# Mutating a minibinder against a Belnapia acyl carrier protein

A tyrosine stood out from one helix of the target, an acyl carrier protein from Belnapia, and the starting design, an 82-residue minibinder, gathered several side chains around it. All structures and binding effects described here were predicted by computation, and none was measured.

Target sequence: MLHETVRNVLRRIDDVASSVDTLGNDADLFEAGLSSYGTVEVMVGLESALGIEFPEQMLTRDTFSSINALVRVLQTLRPATAMPAAGSDAVDANGWPVATETAR

Starting binder sequence: SAAARRRRRRRLLRELTRLVERDELTRAKLRRILDELGEDPDFSWASLRSIYRVAKEFHRTKGDPRAHARVRAKLKRTIRAA

Backbone model:
Amino acid sequence: MLHETVRNVLRRIDDVASSVDTLGNDADLFEAGLSSYGTVEVMVGLESALGIEFPEQMLTRDTFSSINALVRVLQTLRPATAMPAAGSDAVDANGWPVATETAR
Amino acid sequence: SAAARRRRRRRLLRELTRLVERDELTRAKLRRILDELGEDPDFSWASLRSIYRVAKEFHRTKGDPRAHARVRAKLKRTIRAA
């Protein structure tokens, strides 16, 4: 379900991770502490988890203002059909590769 | 003021470029710079996402000198276009 997917991504974002389980679906994420960097982590995390890309016109504060706002936008991008079969290609935790990935 | 915000934005983007040129960009420095850029209402989320994605690729390519140089150039262009 999209709500659980959104909450799972938010749990990985340091800004709001401790609040996610107590935040209501309409609670303002920026007031809860979501930063600009954290917002970009949410964007990329959801794109990876769902196999989508947000159109530029949807990259607005309103889109990321609450869990329900995100779900509403994601529903328009995913009209209940073509979920990528792979769906769970893991995103790196926090999105940064290890600097010495070729060590040894 | 708007003028002060524009000057700060230009300083932040120049600093980011220098960090990229010197291969000194860390996750902590990127987070700080992107957060400060995001305080500017004239700096778009699309630009923040673009810088973040290419910066991630820049870190990933550190072990491949040819790809690293190519991604460095791409990241610098992405920063200047923002």

The binder met the target through its second and third helices. Each variant was made from the template, meaning the best design up to that point, and was compared with it.

## Glutamine in place of Arg49, proline in place of Lys62

Binder Arg49, on helix 3, touched target Met43 and Leu59, formed a salt bridge with Glu47 and hydrogen-bonded to the Phe54 backbone. Lys62, in a binder loop, had no steady target contact. The variant ranked far worse. Glutamine kept the packing and hydrogen-bonded to Glu47, but lost the charge pairing and backbone bond. Those losses may explain the result, although proline could also have strained the loop.

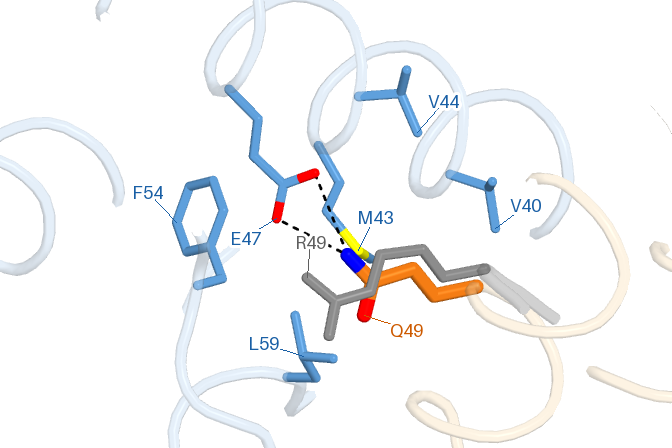
Glutamine (orange) in place of Arg49 (gray), with target residues in blue, including Met43, Glu47 and Phe54. Here and below, any dashes link polar atoms that lie close in one sampled model; the text follows the consensus of the predictions, so the two can differ.

## Glutamine in place of Arg60

Further along helix 3, Arg60 rested against target Pro97. With glutamine there, the design ranked about the same. The new residue made no steady contact, suggesting that the original one contributed little.

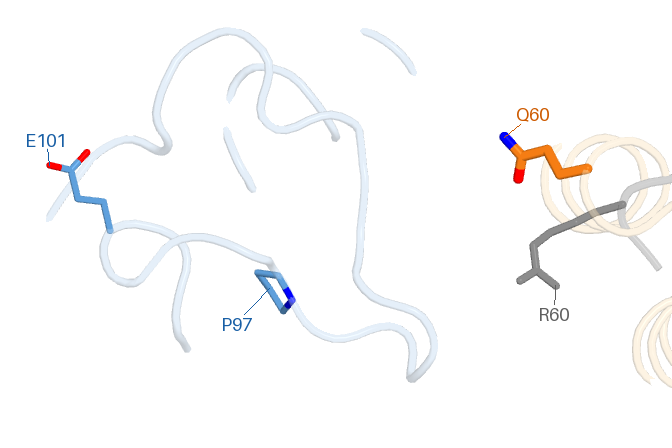
Glutamine in place of Arg60, with target Pro97 and Glu101.

## Leucine in place of Ala55, arginine in place of Lys56

On helix 3, Ala55 grazed target Trp96, while Lys56 lay against target Gly95 and Trp96. Mutating both left the ranking essentially unchanged. Leucine still only brushed Trp96, and arginine moved to target Val44 and Pro97, apparently an even trade.

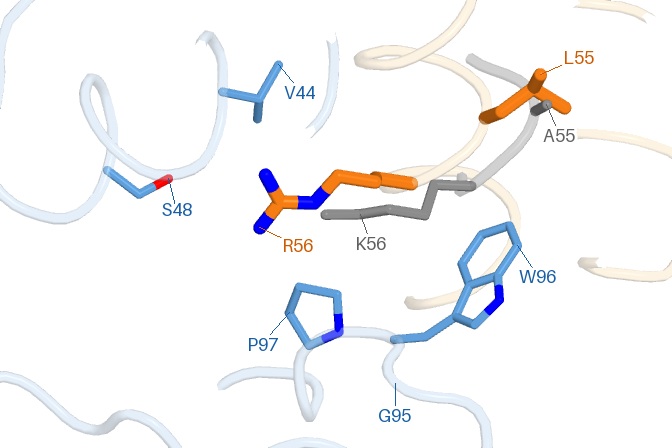
Leucine in place of Ala55 and arginine in place of Lys56, with target Val44, Trp96 and Pro97.

## Asparagine in place of Asp35, methionine in place of Leu48

Asp35, on binder helix 2, hydrogen-bonded to target Ser35 and the backbone of Ser36 and Tyr37. Leu48, on helix 3, scarcely reached target Ser36 and Val40. This variant ranked better and became the template. Asparagine preserved the hydrogen bonds, while methionine settled against Ser36 and Val40. Either the longer reach or the removal of a charge near an acidic target could have helped, but neither mutation was tested alone.

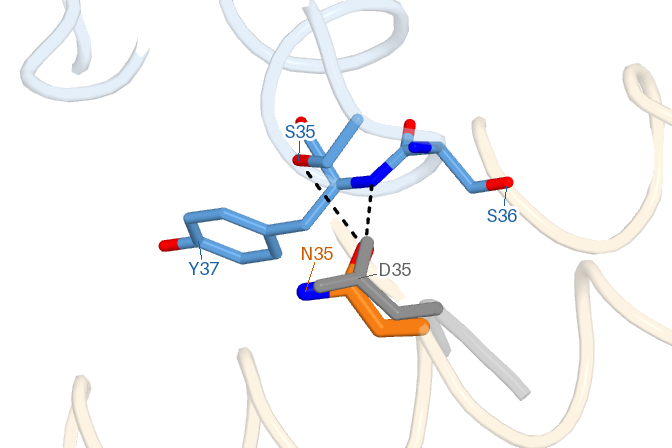
Asparagine in place of Asp35, with target Ser35, Ser36 and Tyr37.

## Leucine in place of Lys56

In the new template, Lys56 lay along target Asn94, Gly95 and Trp96 and hydrogen-bonded to the Asn94 backbone. The leucine variant ranked about level and was not kept. Leucine touched target Trp96 and Pro97, and new hydrogen bonds from binder Arg27 and His59 may have offset the lost one.

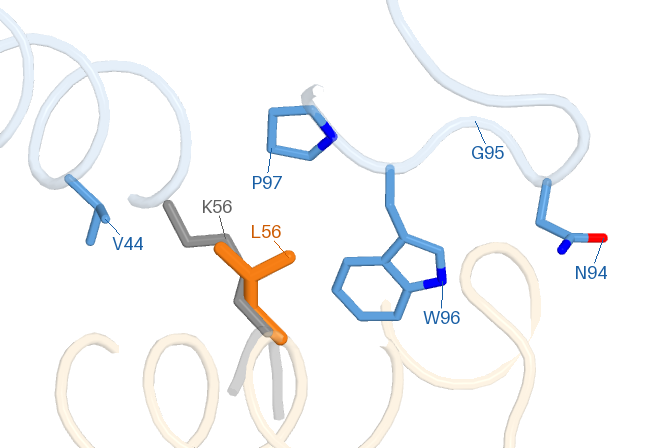
Leucine in place of Lys56, with target Asn94, Trp96 and Pro97.

## Tyrosine in place of Leu30

Leu30, on helix 2, contacted the target's aromatic Tyr37 and Trp96. The variant was expected to be a far weaker binder. Tyrosine touched the same partners, though binder Lys56 lost hold of target Asn94. The contacts hardly explain so large a drop; perhaps the bulkier, more polar ring fitted poorly.

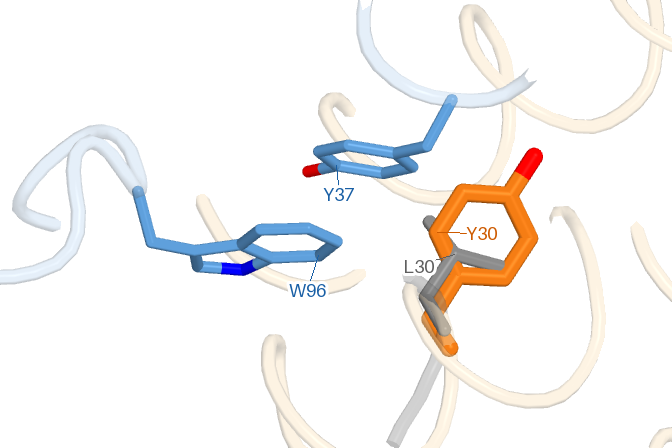
Tyrosine in place of Leu30, with target Tyr37 and Trp96.

## Isoleucine in place of Lys29, tyrosine in place of Arg49

Lys29, on helix 2, had no lasting target contact, whereas Arg49 engaged target Met43, Glu47 and Phe54. Together the mutations ranked far worse. Isoleucine stayed clear of the target. Tyrosine touched Met43 and Leu59 and hydrogen-bonded to Glu47, which probably did not compensate for the missing salt bridge and backbone bond.

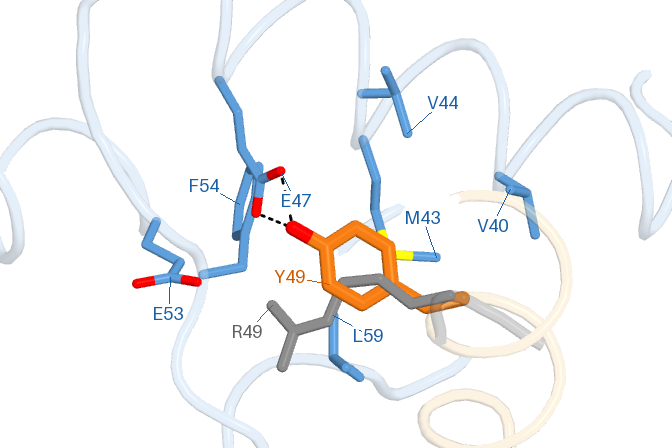
Tyrosine in place of Arg49, with target Met43, Glu47, Phe54 and Leu59.

## Histidine in place of Tyr52

From helix 3, Tyr52 spread across target Tyr37, Val40, Glu41, Val44 and Asn94. Histidine there ranked far worse. It no longer reached Glu41 or Asn94, and binder Arg27 and Lys56 lost hydrogen bonds. The smaller ring seemingly left this central space underfilled.

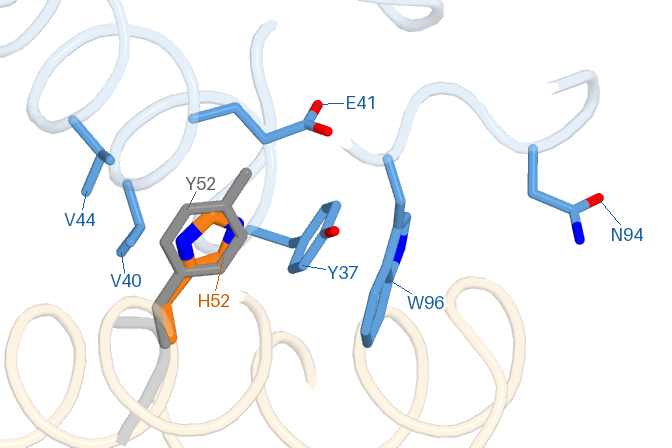
Histidine in place of Tyr52, with target Tyr37, Val40, Glu41 and Val44.

## Arginine in place of Ala46

Ala46, on helix 3, sat against target Glu56. The mutation made no clear difference to the ranking. Arginine gained a salt bridge with Glu56, but hydrogen bonds were lost elsewhere. Competition from water may also have limited the value of the new charge pair.

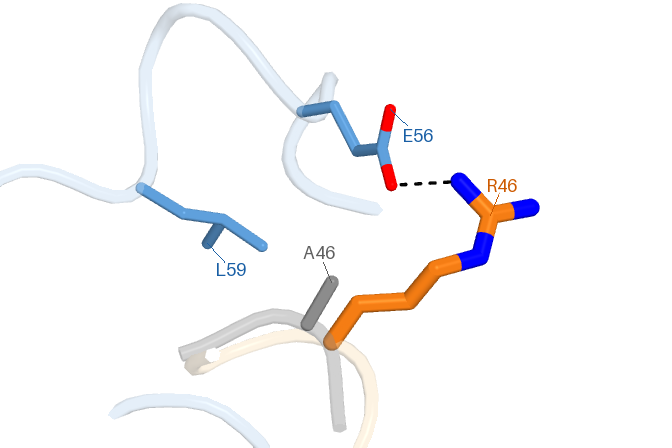
Arginine in place of Ala46, with target Glu56 and Leu59.

## Phenylalanine in place of Leu34

Leu34, on helix 2, leaned on target Tyr37. This variant was expected to bind about as well as the template, which was retained. Phenylalanine also reached target Val40, so there seemed to be room for a ring but little reward for it.

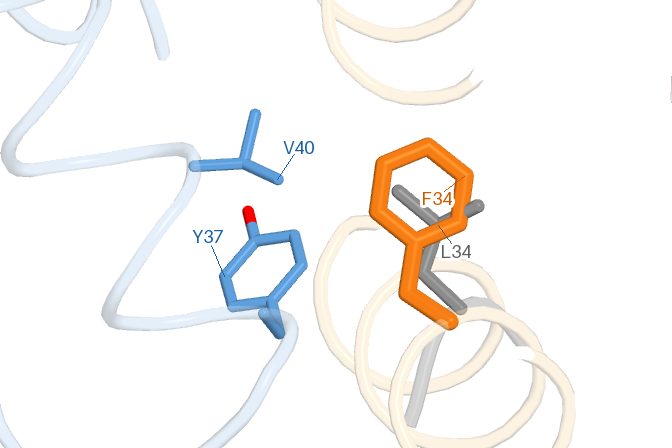
Phenylalanine in place of Leu34, with target Tyr37 and Val40.

## Arginine in place of Tyr52, asparagine in place of Lys56

Binder Tyr52 covered the target helix from Tyr37 to Val44, and Lys56 held the target loop around Asn94. The double mutation ranked far worse. Arginine kept the valine contacts and paired with target Glu41 but left Tyr37, while asparagine touched only target Pro97. Since position 56 had tolerated other changes, losing the tyrosine ring was the likelier cause.

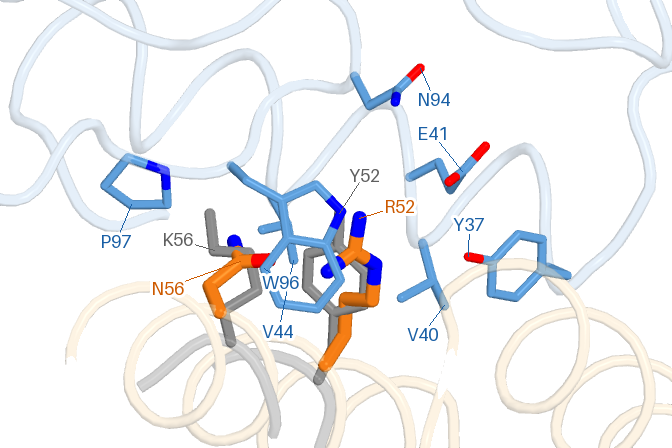
Arginine in place of Tyr52 and asparagine in place of Lys56, with target Tyr37, Glu41 and Pro97.

## Glutamine in place of Asn35

Binder Asn35 hydrogen-bonded to target Ser35 and the adjoining backbone. Lengthening it to glutamine gave a design that ranked worse. Those bonds disappeared, leaving only packing against target Tyr37. The extra methylene probably carried the amide beyond its partners.

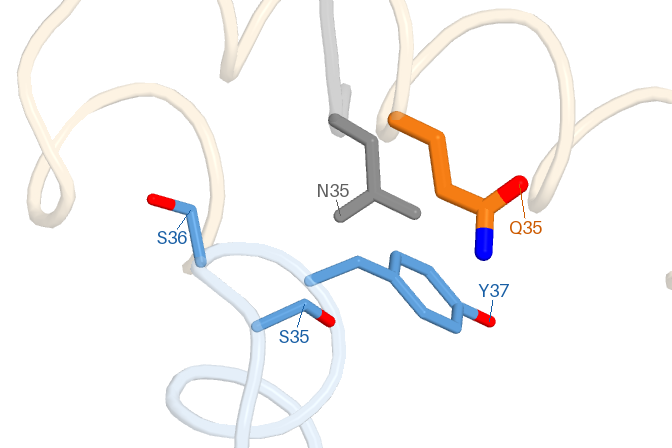
Glutamine in place of Asn35, with target Ser35, Ser36 and Tyr37.

## Aspartate in place of Asn35, tryptophan in place of Arg49

Binder Asn35 bonded to the target around Ser35, and Arg49 linked target Glu47 and Phe54. A far weaker binder was predicted, and its pose shifted. Aspartate merely touched target Tyr37, while tryptophan lay among target Thr39, Val40, Leu59, Thr60 and Phe64. Aspartate had made its hydrogen bonds in the starting design, so the bulky tryptophan was the more plausible source of disruption.

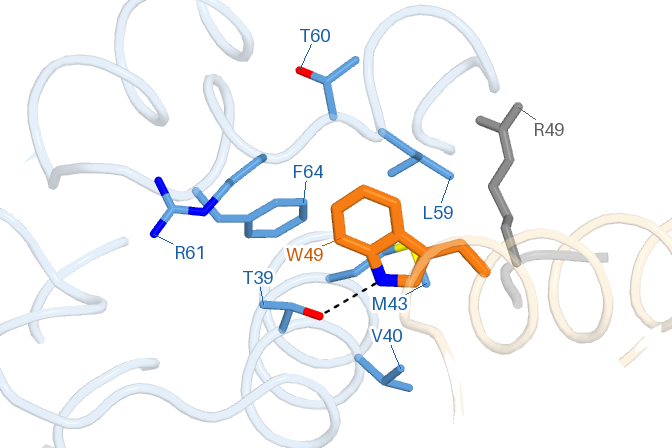
Tryptophan in place of Arg49, with target Thr39, Leu59 and Phe64.

## Leucine in place of Trp45

Trp45, on helix 3, contacted target Ser36, Thr39, Val40, Met43, Leu59 and Thr60. The leucine variant ranked better and was carried forward as the template. Leucine gave up Ser36 and Val40 but reached target Phe64, and binder Tyr52 gained a hydrogen bond to target Trp96. A compact side chain may have seated more comfortably in this largely nonpolar patch.

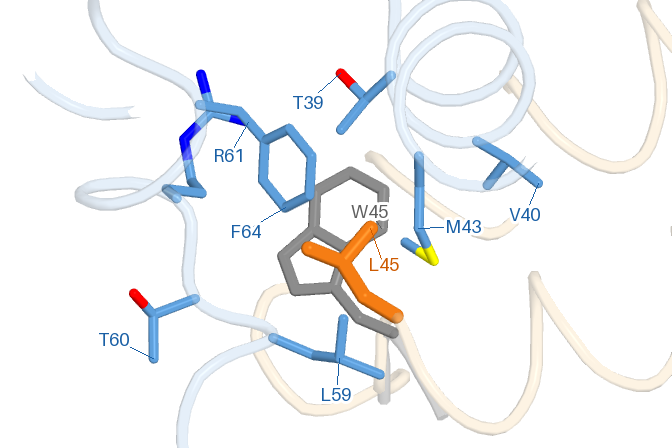
Leucine in place of Trp45, with target Thr39, Met43, Leu59 and Phe64.

## Tyrosine in place of Leu30, alongside Leu45

In this template, binder Leu30 still touched target Tyr37 and Trp96. Tyrosine again ranked far worse. It kept both partners, but binder Tyr52 and Lys56 lost hydrogen bonds to the target loop, suggesting that the larger ring disturbed its surroundings.

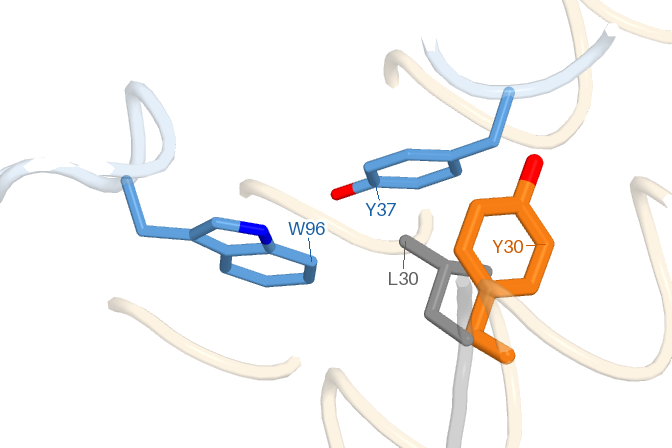
Tyrosine in place of Leu30, with target Tyr37 and Trp96.

## Lysine in place of Arg27, methionine in place of Arg49

Arg27, on helix 2, formed salt bridges with target Glu41 and Asp92 and touched Trp96. Binder Arg49 still held target Met43, Glu47 and Phe54. The variant was expected to be a much weaker binder. Lysine preserved the salt bridges, whereas methionine exchanged the bonds to Glu47 and Phe54 for broader nonpolar packing. That exchange was the likelier cost, though it was not isolated.

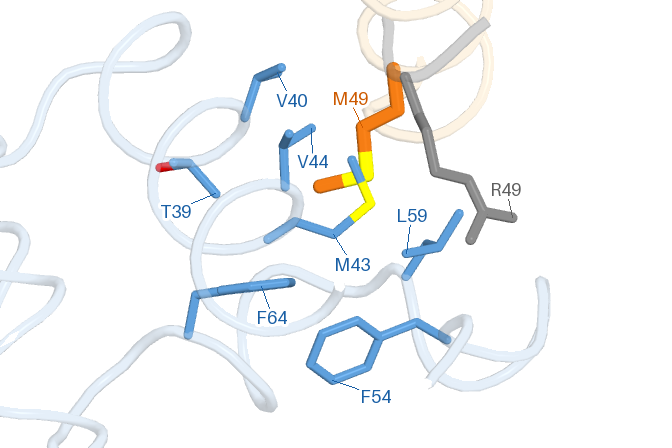
Methionine in place of Arg49, with target Met43, Phe54, Leu59 and Phe64.

## The final design

The best design carried asparagine in place of Asp35, leucine in place of Trp45 and methionine in place of Leu48. It ranked far better than the starting design, and its interface was predicted with confidence.

Final binder sequence: SAAARRRRRRRLLRELTRLVERDELTRAKLRRILNELGEDPDFSLASMRSIYRVAKEFHRTKGDPRAHARVRAKLKRTIRAA

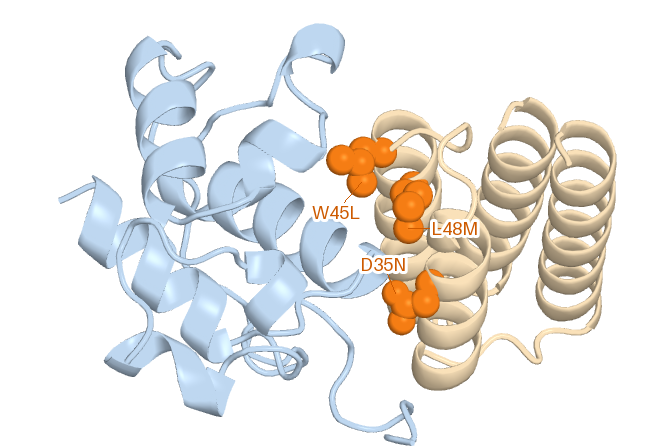
The final complex, with the target pale blue, the binder pale orange and the mutated side chains as orange spheres.

## What this target wants from a binder

The predictions favored aliphatic side chains of moderate size: leucine at binder position 30 against target Tyr37 and Trp96, and leucine at 45 against target Met43, Leu59 and Phe64. They also favored, as a pair, methionine at 48 over target Val40 and asparagine at 35, short enough to bond with the backbone of target Ser36 and Tyr37.

Binder Tyr52 appeared to carry the center of the interface, and Arg49 to secure target Glu47 and the Phe54 backbone. Every variant lacking that arginine ranked far worse, although each held a second mutation. Binder Arg27 supplied a positive charge for target Glu41 and Asp92.

The predictions argued against tyrosine at binder position 30, glutamine at 35, histidine or arginine at 52, and uncharged residues at 49. Mutations at 34, 46, 55, 56 and 60 could be tolerated but brought no clear gain, even when they added contacts.